Researcher: The site centres on a helical phenylalanine, with acidic side chains on one flank and lysines on the other. It belongs to a Transposase IS200-like domain-containing protein from Bacteroidota, and the binder is an antibody Fv.

Target, possibly one domain of the protein: MFITCNSLQNGRNFTATIHQWKQCLTDNRCKDIIIECLQSMVHNKQLELNAFAIMNNHVHIIWQPLGVYPPAQIHSFFTNFTGKQIKNILALHQPTLLEELRFKNLNRVYQIWK

Starting Fv: VH: QVQLKESGPGLVAPSQSLSITCTVSGFLISFKTVNWVRQPPGKGLEWLGMIKYSGDTNYNSALKSRLSISKDNSKSQVFLKMNSLHTDDTARYYCARSQLFGFDYWGQGTTLTVSS VL: DIQMTQSPASLSASVGETVTITCRASGNFDDVDAWYQQKQGKSPQLLVYYDGYLQDGVPSRFSGSGSGTQYSLKINSLQPEDFGSYYCQHGDYEGATFGGGTKLEIK

The two are predicted to dock like this:
Amino acid sequence: MFITCNSLQNGRNFTATIHQWKQCLTDNRCKDIIIECLQSMVHNKQLELNAFAIMNNHVHIIWQPLGVYPPAQIHSFFTNFTGKQIKNILALHQPTLLEELRFKNLNRVYQIWK
Amino acid sequence: QVQLKESGPGLVAPSQSLSITCTVSGFLISFKTVNWVRQPPGKGLEWLGMIKYSGDTNYNSALKSRLSISKDNSKSQVFLKMNSLHTDDTARYYCARSQLFGFDYWGQGTTLTVSS
Amino acid sequence: DIQMTQSPASLSASVGETVTITCRASGNFDDVDAWYQQKQGKSPQLLVYYDGYLQDGVPSRFSGSGSGTQYSLKINSLQPEDFGSYYCQHGDYEGATFGGGTKLEIK
Repeated sequence: MFITCNSLQNGRNFTATIHQWKQCLTDNRCKDIIIECLQSMVHNKQLELNAFAIMNNHVHIIWQPLGVYPPAQIHSFFTNFTGKQIKNILALHQPTLLEELRFKNLNRVYQIWK
Repeated sequence: QVQLKESGPGLVAPSQSLSITCTVSGFLISFKTVNWVRQPPGKGLEWLGMIKYSGDTNYNSALKSRLSISKDNSKSQVFLKMNSLHTDDTARYYCARSQLFGFDYWGQGTTLTVSS
Repeated sequence: DIQMTQSPASLSASVGETVTITCRASGNFDDVDAWYQQKQGKSPQLLVYYDGYLQDGVPSRFSGSGSGTQYSLKINSLQPEDFGSYYCQHGDYEGATFGGGTKLEIK
């Protein structure tokens, strides 16, 4: 899915990759989580969204964090929220794929984003 | 400013159907999920269901057979229908907007009484 | 379906005390996504959402925390306007579930 906005010259590039390049985003519910997160952040004036692409194993986003929000906080919010919600979707609908993302020797600790 | 307002019949007989309308302003329901929640007198909150920005719906599994949620994006309205009413369905009914799965704006609610 | 067990069901405390309300989710999900305050006769109001963020306008004496399936809402230095009912809520792509509620009364 691709959306392109005007004013790409002022955007910051952000790329997030699923751990081990697993195809976790083939489930459209996972893509919807990413879209809903981005829509919420725009609505709350945390960022302007210039463009994004959601692939099955990574996302590419061009965004502009707004005034009071440091870019690191924007990145952390996105990865924490979407990671948690993608984990919940996989636990329910693709538990075998989720198990491939478990941290070695840690119970119930999964790495979604690289 | 974001607002939601519920409008319903107030009093309905058992076995009849409920129709409640949620009218929203300050946001577009083509971009946000709207939820229905009820609260019986003196009791807690019970989630009934939601309609996503896309039009897809999900329902409380215990009530799913009796519930239908729909919307009209152009009128900024969300509709709740509940069939086969019981006196236990007496409650205050709310619509609420989701943002990141929290309900950040609520209507004032409308009371439904199911009585003979 | 996820069940939310909230405790205590009621609580009496004095102004200035610190209170904690807890909520436990069933199943494999590691979250309570939101906390709400409801004053008598009013609609619920969001206090805390995802991972302990405060909604705009909520005093910093409110905090949410937790891990695993167990989560808490803490109210430091209780004020008269804080009495009312409190609800936890889990939310995900499939829907939402509320805890049973806690009625907070001022001594």

Modeller: That is target F81. HC and LC mark the antibody's heavy and light chains, each numbered sequentially, and unprefixed residues are the target's. All structures and binding effects here are computed, and only experiments could confirm them. Each trial is compared with the reference, the best design so far.

Researcher: What does HC L100→M in CDR-H3 do?

Modeller: Computed binding goes down. The leucine nestles against C37, S40, F77 and F81, whereas the methionine design cannot be placed reliably. Methionine is also hydrophobic, though more flexible, and the contacts leave the drop unexplained.

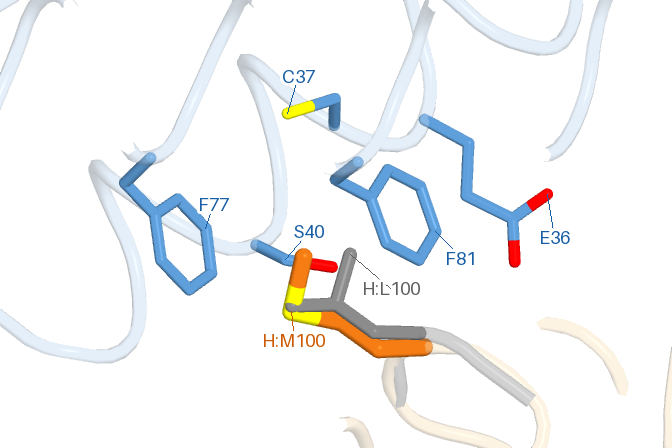
HC L100→M by target C37, S40, F77 and F81, with the old side chain gray, the new orange and the target blue. Dashes in these pictures mark polar contacts in a single prediction; the discussion ignores those that don't recur across predictions.

Researcher: And HC K32→F + HC Y53→T + LC F29→V + LC E94→D?

Modeller: Computed binding goes down sharply. In the reference, HC K32 grazes H43, HC Y53 hydrogen-bonds to D32 and lies against E36, LC F29 touches N88, and LC E94 reaches L92 and H93. The shorter replacements may fall short, but without a dependable structure no single mutation can be blamed.

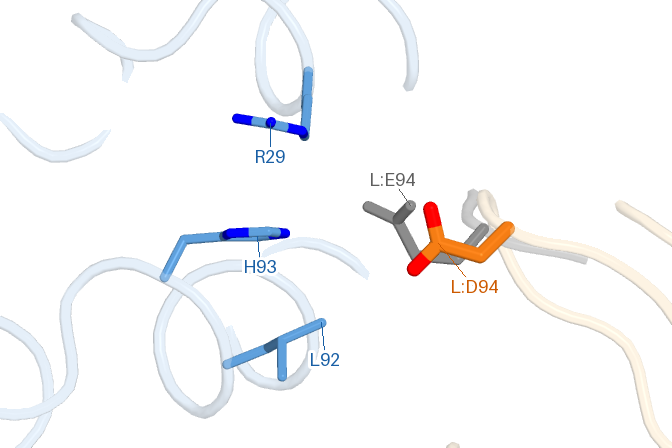
LC E94→D beside target R29, L92 and H93.

Researcher: How about HC F101→S + LC F29→L + LC D31→Q + LC Y50→T?

Modeller: Computed binding holds about level. HC S101 trades contact with I33, F81 and Q85 for a hydrogen bond to Q85. LC T50 keeps only F81 from the tyrosine's spread over F77, N80, F81 and K84. LC L29 merely brushes the target, and LC Q31 gives up the salt bridge to K84. New bridges, from LC D51 to K84 and HC K52 to E36, may compensate.

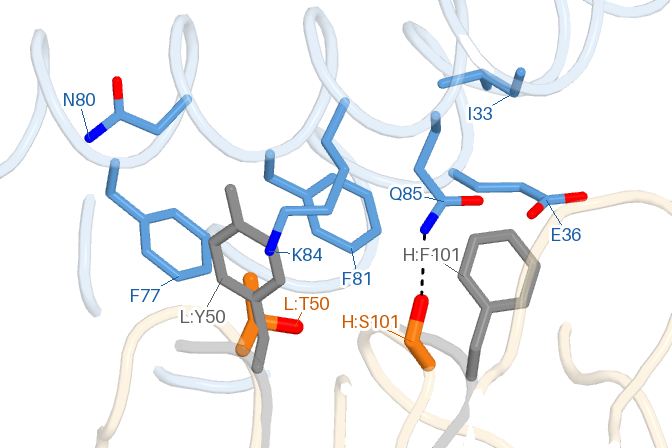
LC Y50→T and HC F101→S near target I33, F77, F81, K84 and Q85.

Researcher: What happens with HC F31→L + HC K52→R?

Modeller: Computed binding goes up, and this becomes the reference. In CDR-H1, either residue at HC 31 only skims Q39. In CDR-H2, HC R52 forms a salt bridge with E36 where lysine had no lasting contact. Arginine's reach and broad charged tip plausibly help, though the mutations are not separated.

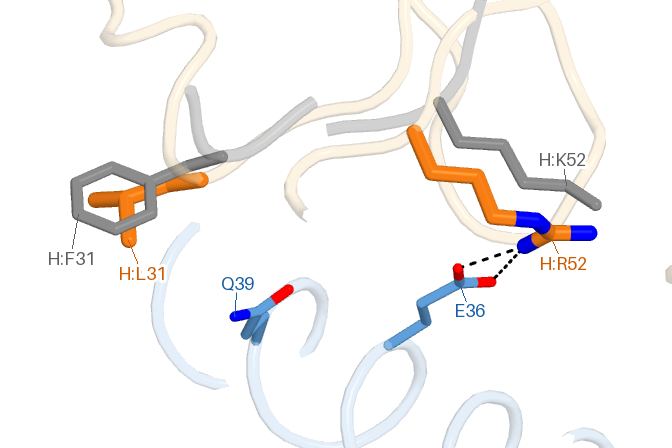
HC F31→L and HC K52→R with target E36 and Q39.

Researcher: What about HC Q99→R + HC L100→M, both in CDR-H3?

Modeller: There is little change in computed binding, so the reference stays. HC R99 keeps glutamine's hydrogen bond to N44, adds one to S40 and leans on H43. HC M100 loses C37 but bonds to E36 through its backbone. Meanwhile HC R52 and HC Y53 let go of E36, perhaps cancelling the gains.

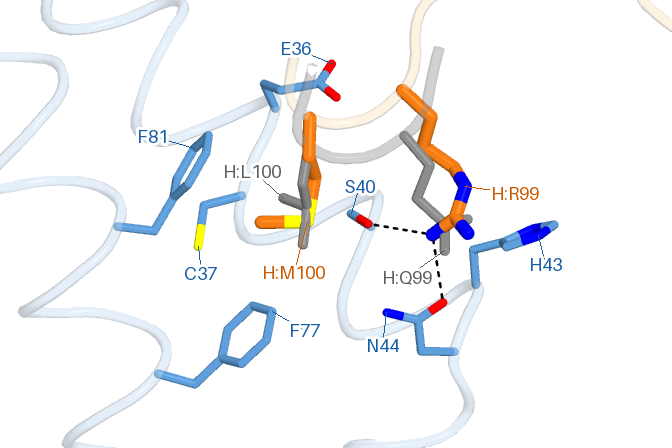
HC Q99→R and HC L100→M near target E36, S40, H43, N44 and F81.

Researcher: On the other chain, LC F29→H + LC Y93→R?

Modeller: That pair sends computed binding down. In CDR-L3, LC Y93 lies across R29, D32, I33 and I89 and hydrogen-bonds to D32. Arginine keeps only I33 and pairs with E36, which HC R52 loses, so the arginines may be competing. LC H29 also gives up the phenylalanine's snug contact with K87, A91 and Y110.

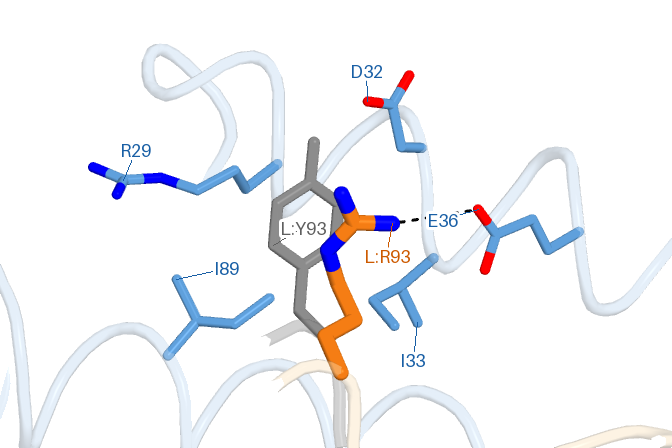
LC Y93→R among target R29, D32, I33, E36 and I89.

Researcher: Where does HC R52→Y + LC D31→E leave us?

Modeller: With computed binding down. In CDR-L1, glutamate preserves aspartate's salt bridge to K84. The uncharged HC Y52 cannot replace the bridge to E36, and HC Y53 slips off that residue too, making the HC mutation the likelier cause.

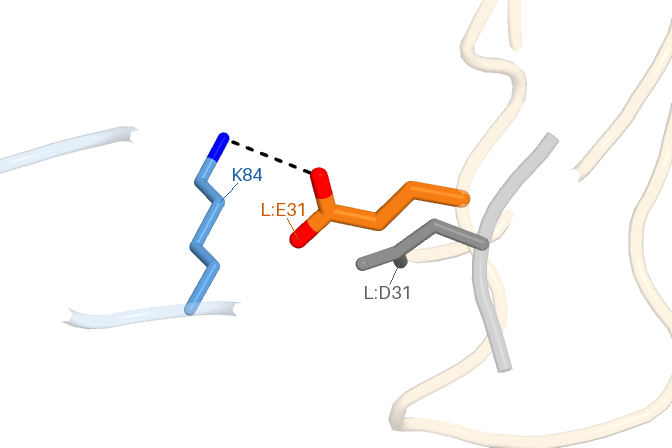
LC D31→E next to target K84.

Researcher: And LC D31→Q alone?

Modeller: Computed binding is essentially unmoved, and the reference stands. The neutral amide loses the bridge to K84, while neighbouring LC D30 gains one to K87. This charge pair seems dispensable, perhaps because another can stand in.

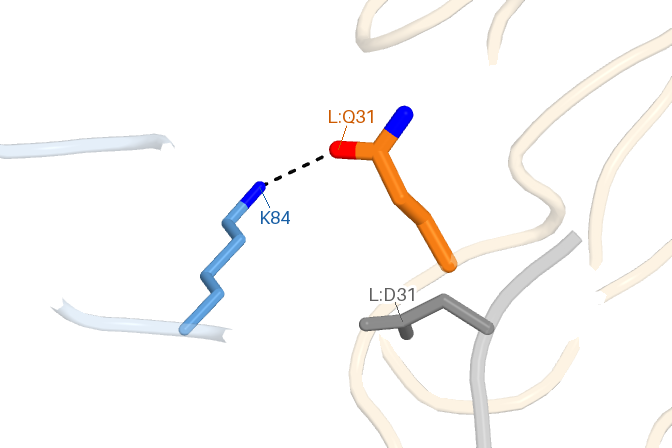
LC D31→Q next to target K84.

Researcher: What comes of HC K32→I + HC Q99→R + HC L100→M + LC V32→N?

Modeller: Up goes computed binding, giving a new reference. HC I32 touches H43 as lysine did, HC R99 bonds to N44 and rests against it, and HC M100 retains leucine's partners. LC N32, like valine, makes no persistent contact in this prediction. Elsewhere, LC D30 bridges to K87 and LC Y50 bonds to N80. The CDR-H3 pair was neutral by itself, so the added mutations probably matter, singly or in combination with it.

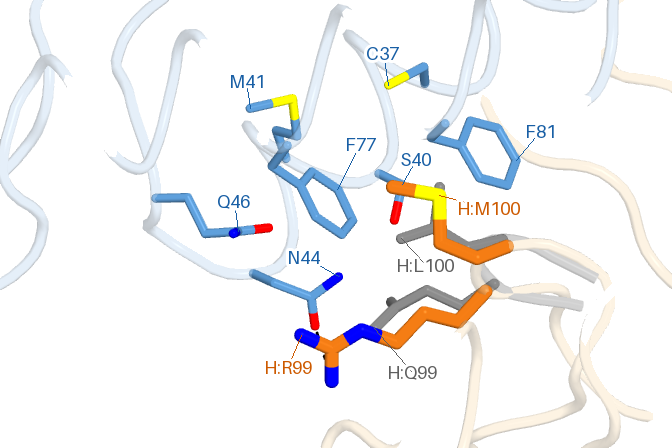
HC Q99→R and HC L100→M near target C37, S40, N44, F77 and F81.

Researcher: How does HC F27→Y + HC L31→S + HC F101→L + LC D30→W fare?

Modeller: Computed binding goes a long way down, and the complex becomes uncertain. Beforehand, HC F27 has no stable contact, HC L31 meets Q39 and H43, HC F101 covers I33, F81 and Q85, and LC D30 pairs with K87. A bulky tryptophan replacing that charge could be costly, but these mutations cannot be disentangled.

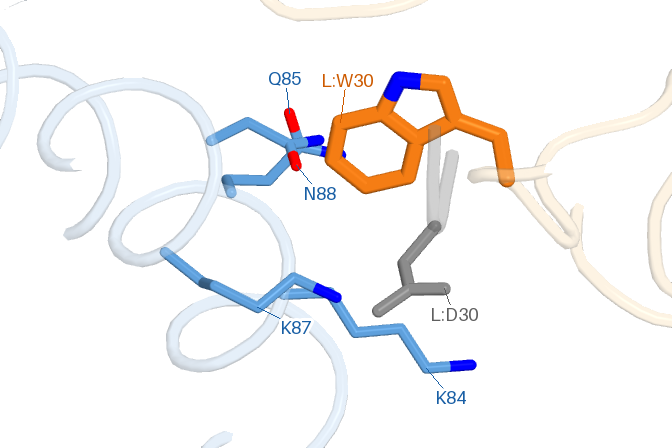
LC D30→W beside target K84, Q85, K87 and N88.

Researcher: What does LC E94→Y do in CDR-L3?

Modeller: It takes computed binding up and joins the reference. Glutamate only grazes H93 by now, while tyrosine lies against L92 and hydrogen-bonds to H93. This mutation comes alone, so the gain is its own. A ring with a polar tip seems well suited to a leucine beside a histidine.

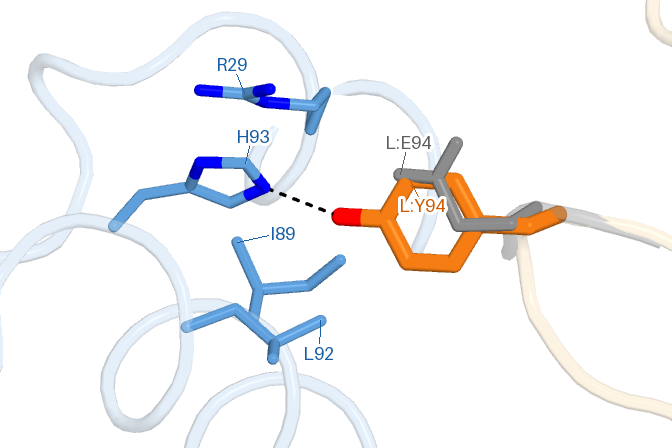
LC E94→Y with target R29, I89, L92 and H93.

Researcher: And HC I29→L + HC Y53→R?

Modeller: Computed binding goes down. Neither residue at HC 29 engages the target. In CDR-H2, HC Y53 hydrogen-bonds to D32 and spreads over D32, I35 and E36. Arginine makes a salt bridge to D32 and keeps I35 but loses E36, while HC L31 and HC I32 come off H43.

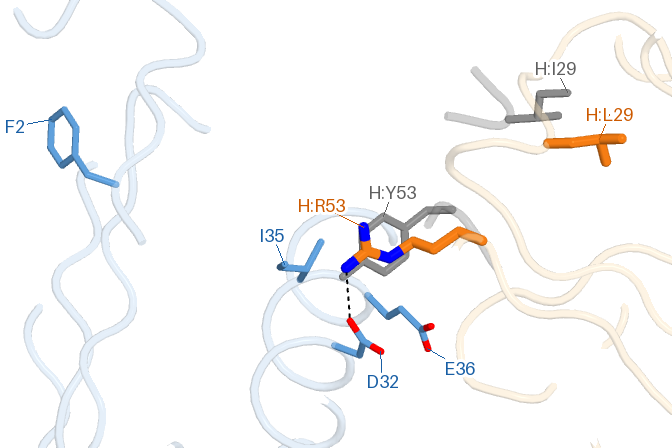
HC I29→L and HC Y53→R with target D32, I35 and E36.

Researcher: What if the trial is HC T33→S + HC Y53→R?

Modeller: Again computed binding moves down. Serine loses threonine's faint touch on E36. HC R53 bridges to D32 but now leaves both I35 and E36, and CDR-H1 again loosens from H43.

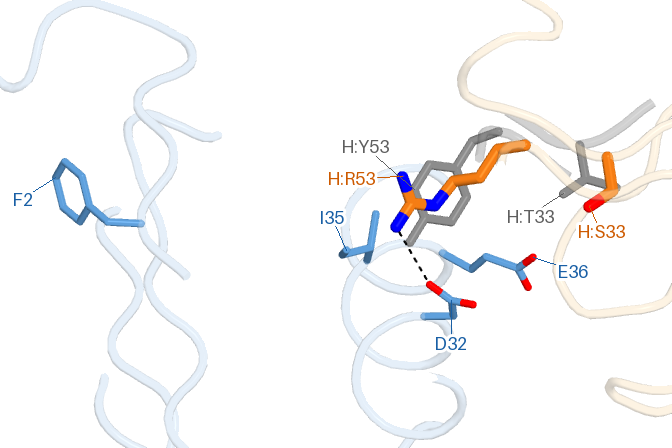
HC T33→S and HC Y53→R with target D32, I35 and E36.

Researcher: And HC Y53→R + LC G52→D?

Modeller: Down as well for computed binding. LC 52, in CDR-L2, makes no sustained contact either way. HC R53 holds D32 and I35, but HC R52 loses its bridge to E36. Arginine is never tested alone here, yet the repeated drops with different partners suggest that a salt bridge cannot repay the loss of tyrosine's flat ring.

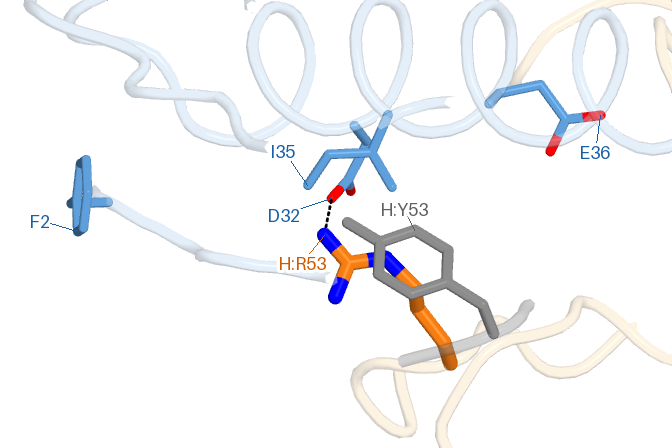
HC Y53→R beside target D32, I35 and E36.

Researcher: What about LC D30→E + LC D31→E + LC Y50→L + LC Y94→I?

Modeller: Computed binding goes down steeply, with no trustworthy placement. The aspartates had paired with K87 and K84, LC Y50 lay against F77 and F81, and LC Y94 held L92 and H93. The charges survive, so lost rings or altered reach may be responsible, although an earlier combination tolerated threonine at LC 50.

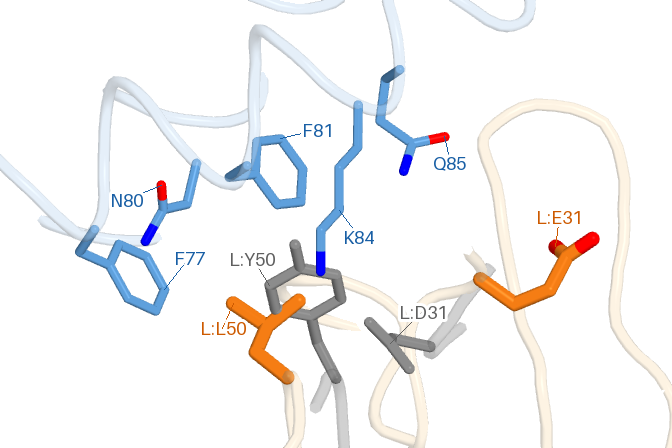
LC D31→E and LC Y50→L near target F77, N80, F81, K84 and Q85.

Researcher: Which design comes out best?

Modeller: The one carrying HC F31→L + HC K32→I + HC K52→R + HC Q99→R + HC L100→M + LC V32→N + LC E94→Y. Its computed binding is far above the start, with moderate confidence in the interface.

Its sequence: VH: QVQLKESGPGLVAPSQSLSITCTVSGFLISLITVNWVRQPPGKGLEWLGMIRYSGDTNYNSALKSRLSISKDNSKSQVFLKMNSLHTDDTARYYCARSRMFGFDYWGQGTTLTVSS VL: DIQMTQSPASLSASVGETVTITCRASGNFDDNDAWYQQKQGKSPQLLVYYDGYLQDGVPSRFSGSGSGTQYSLKINSLQPEDFGSYYCQHGDYYGATFGGGTKLEIK

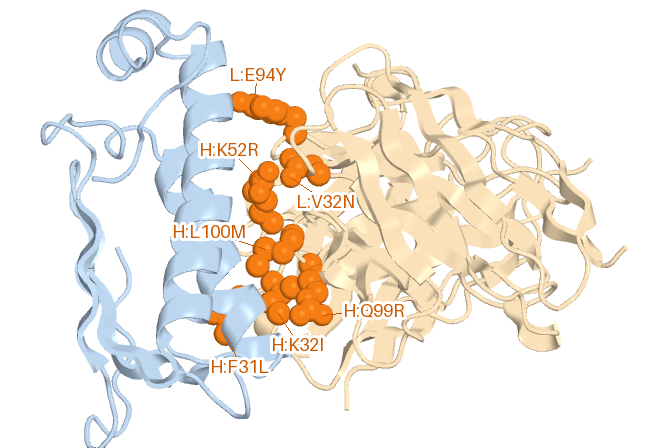
The whole final complex, with the target pale blue, the binder pale orange and the changed side chains as orange spheres.

Researcher: So what does this target want from a binder?

Modeller: The predictions favor a hydrophobic centre with polar edges. HC M100, HC F101, LC Y50 and LC Y53 cover the F77 and F81 patch, though not every ring appears essential, and methionine features in a gain only alongside other mutations. Tyrosines suit places needing both surface contact and a hydrogen bond: HC 53 and LC 93 around D32, and LC 94 at L92 and H93.

They also favor arginine at HC 52 facing E36, aliphatic side chains at HC 31 and HC 32 by H43, and a hydrogen-bond donor at HC 99 for N44. Acids at LC 30 and LC 31 complement K87 and K84, though the latter can be neutral. They argue against trading HC Y53 or LC Y93 for arginine just to gain a salt bridge, and for caution in shrinking several contacting side chains at once.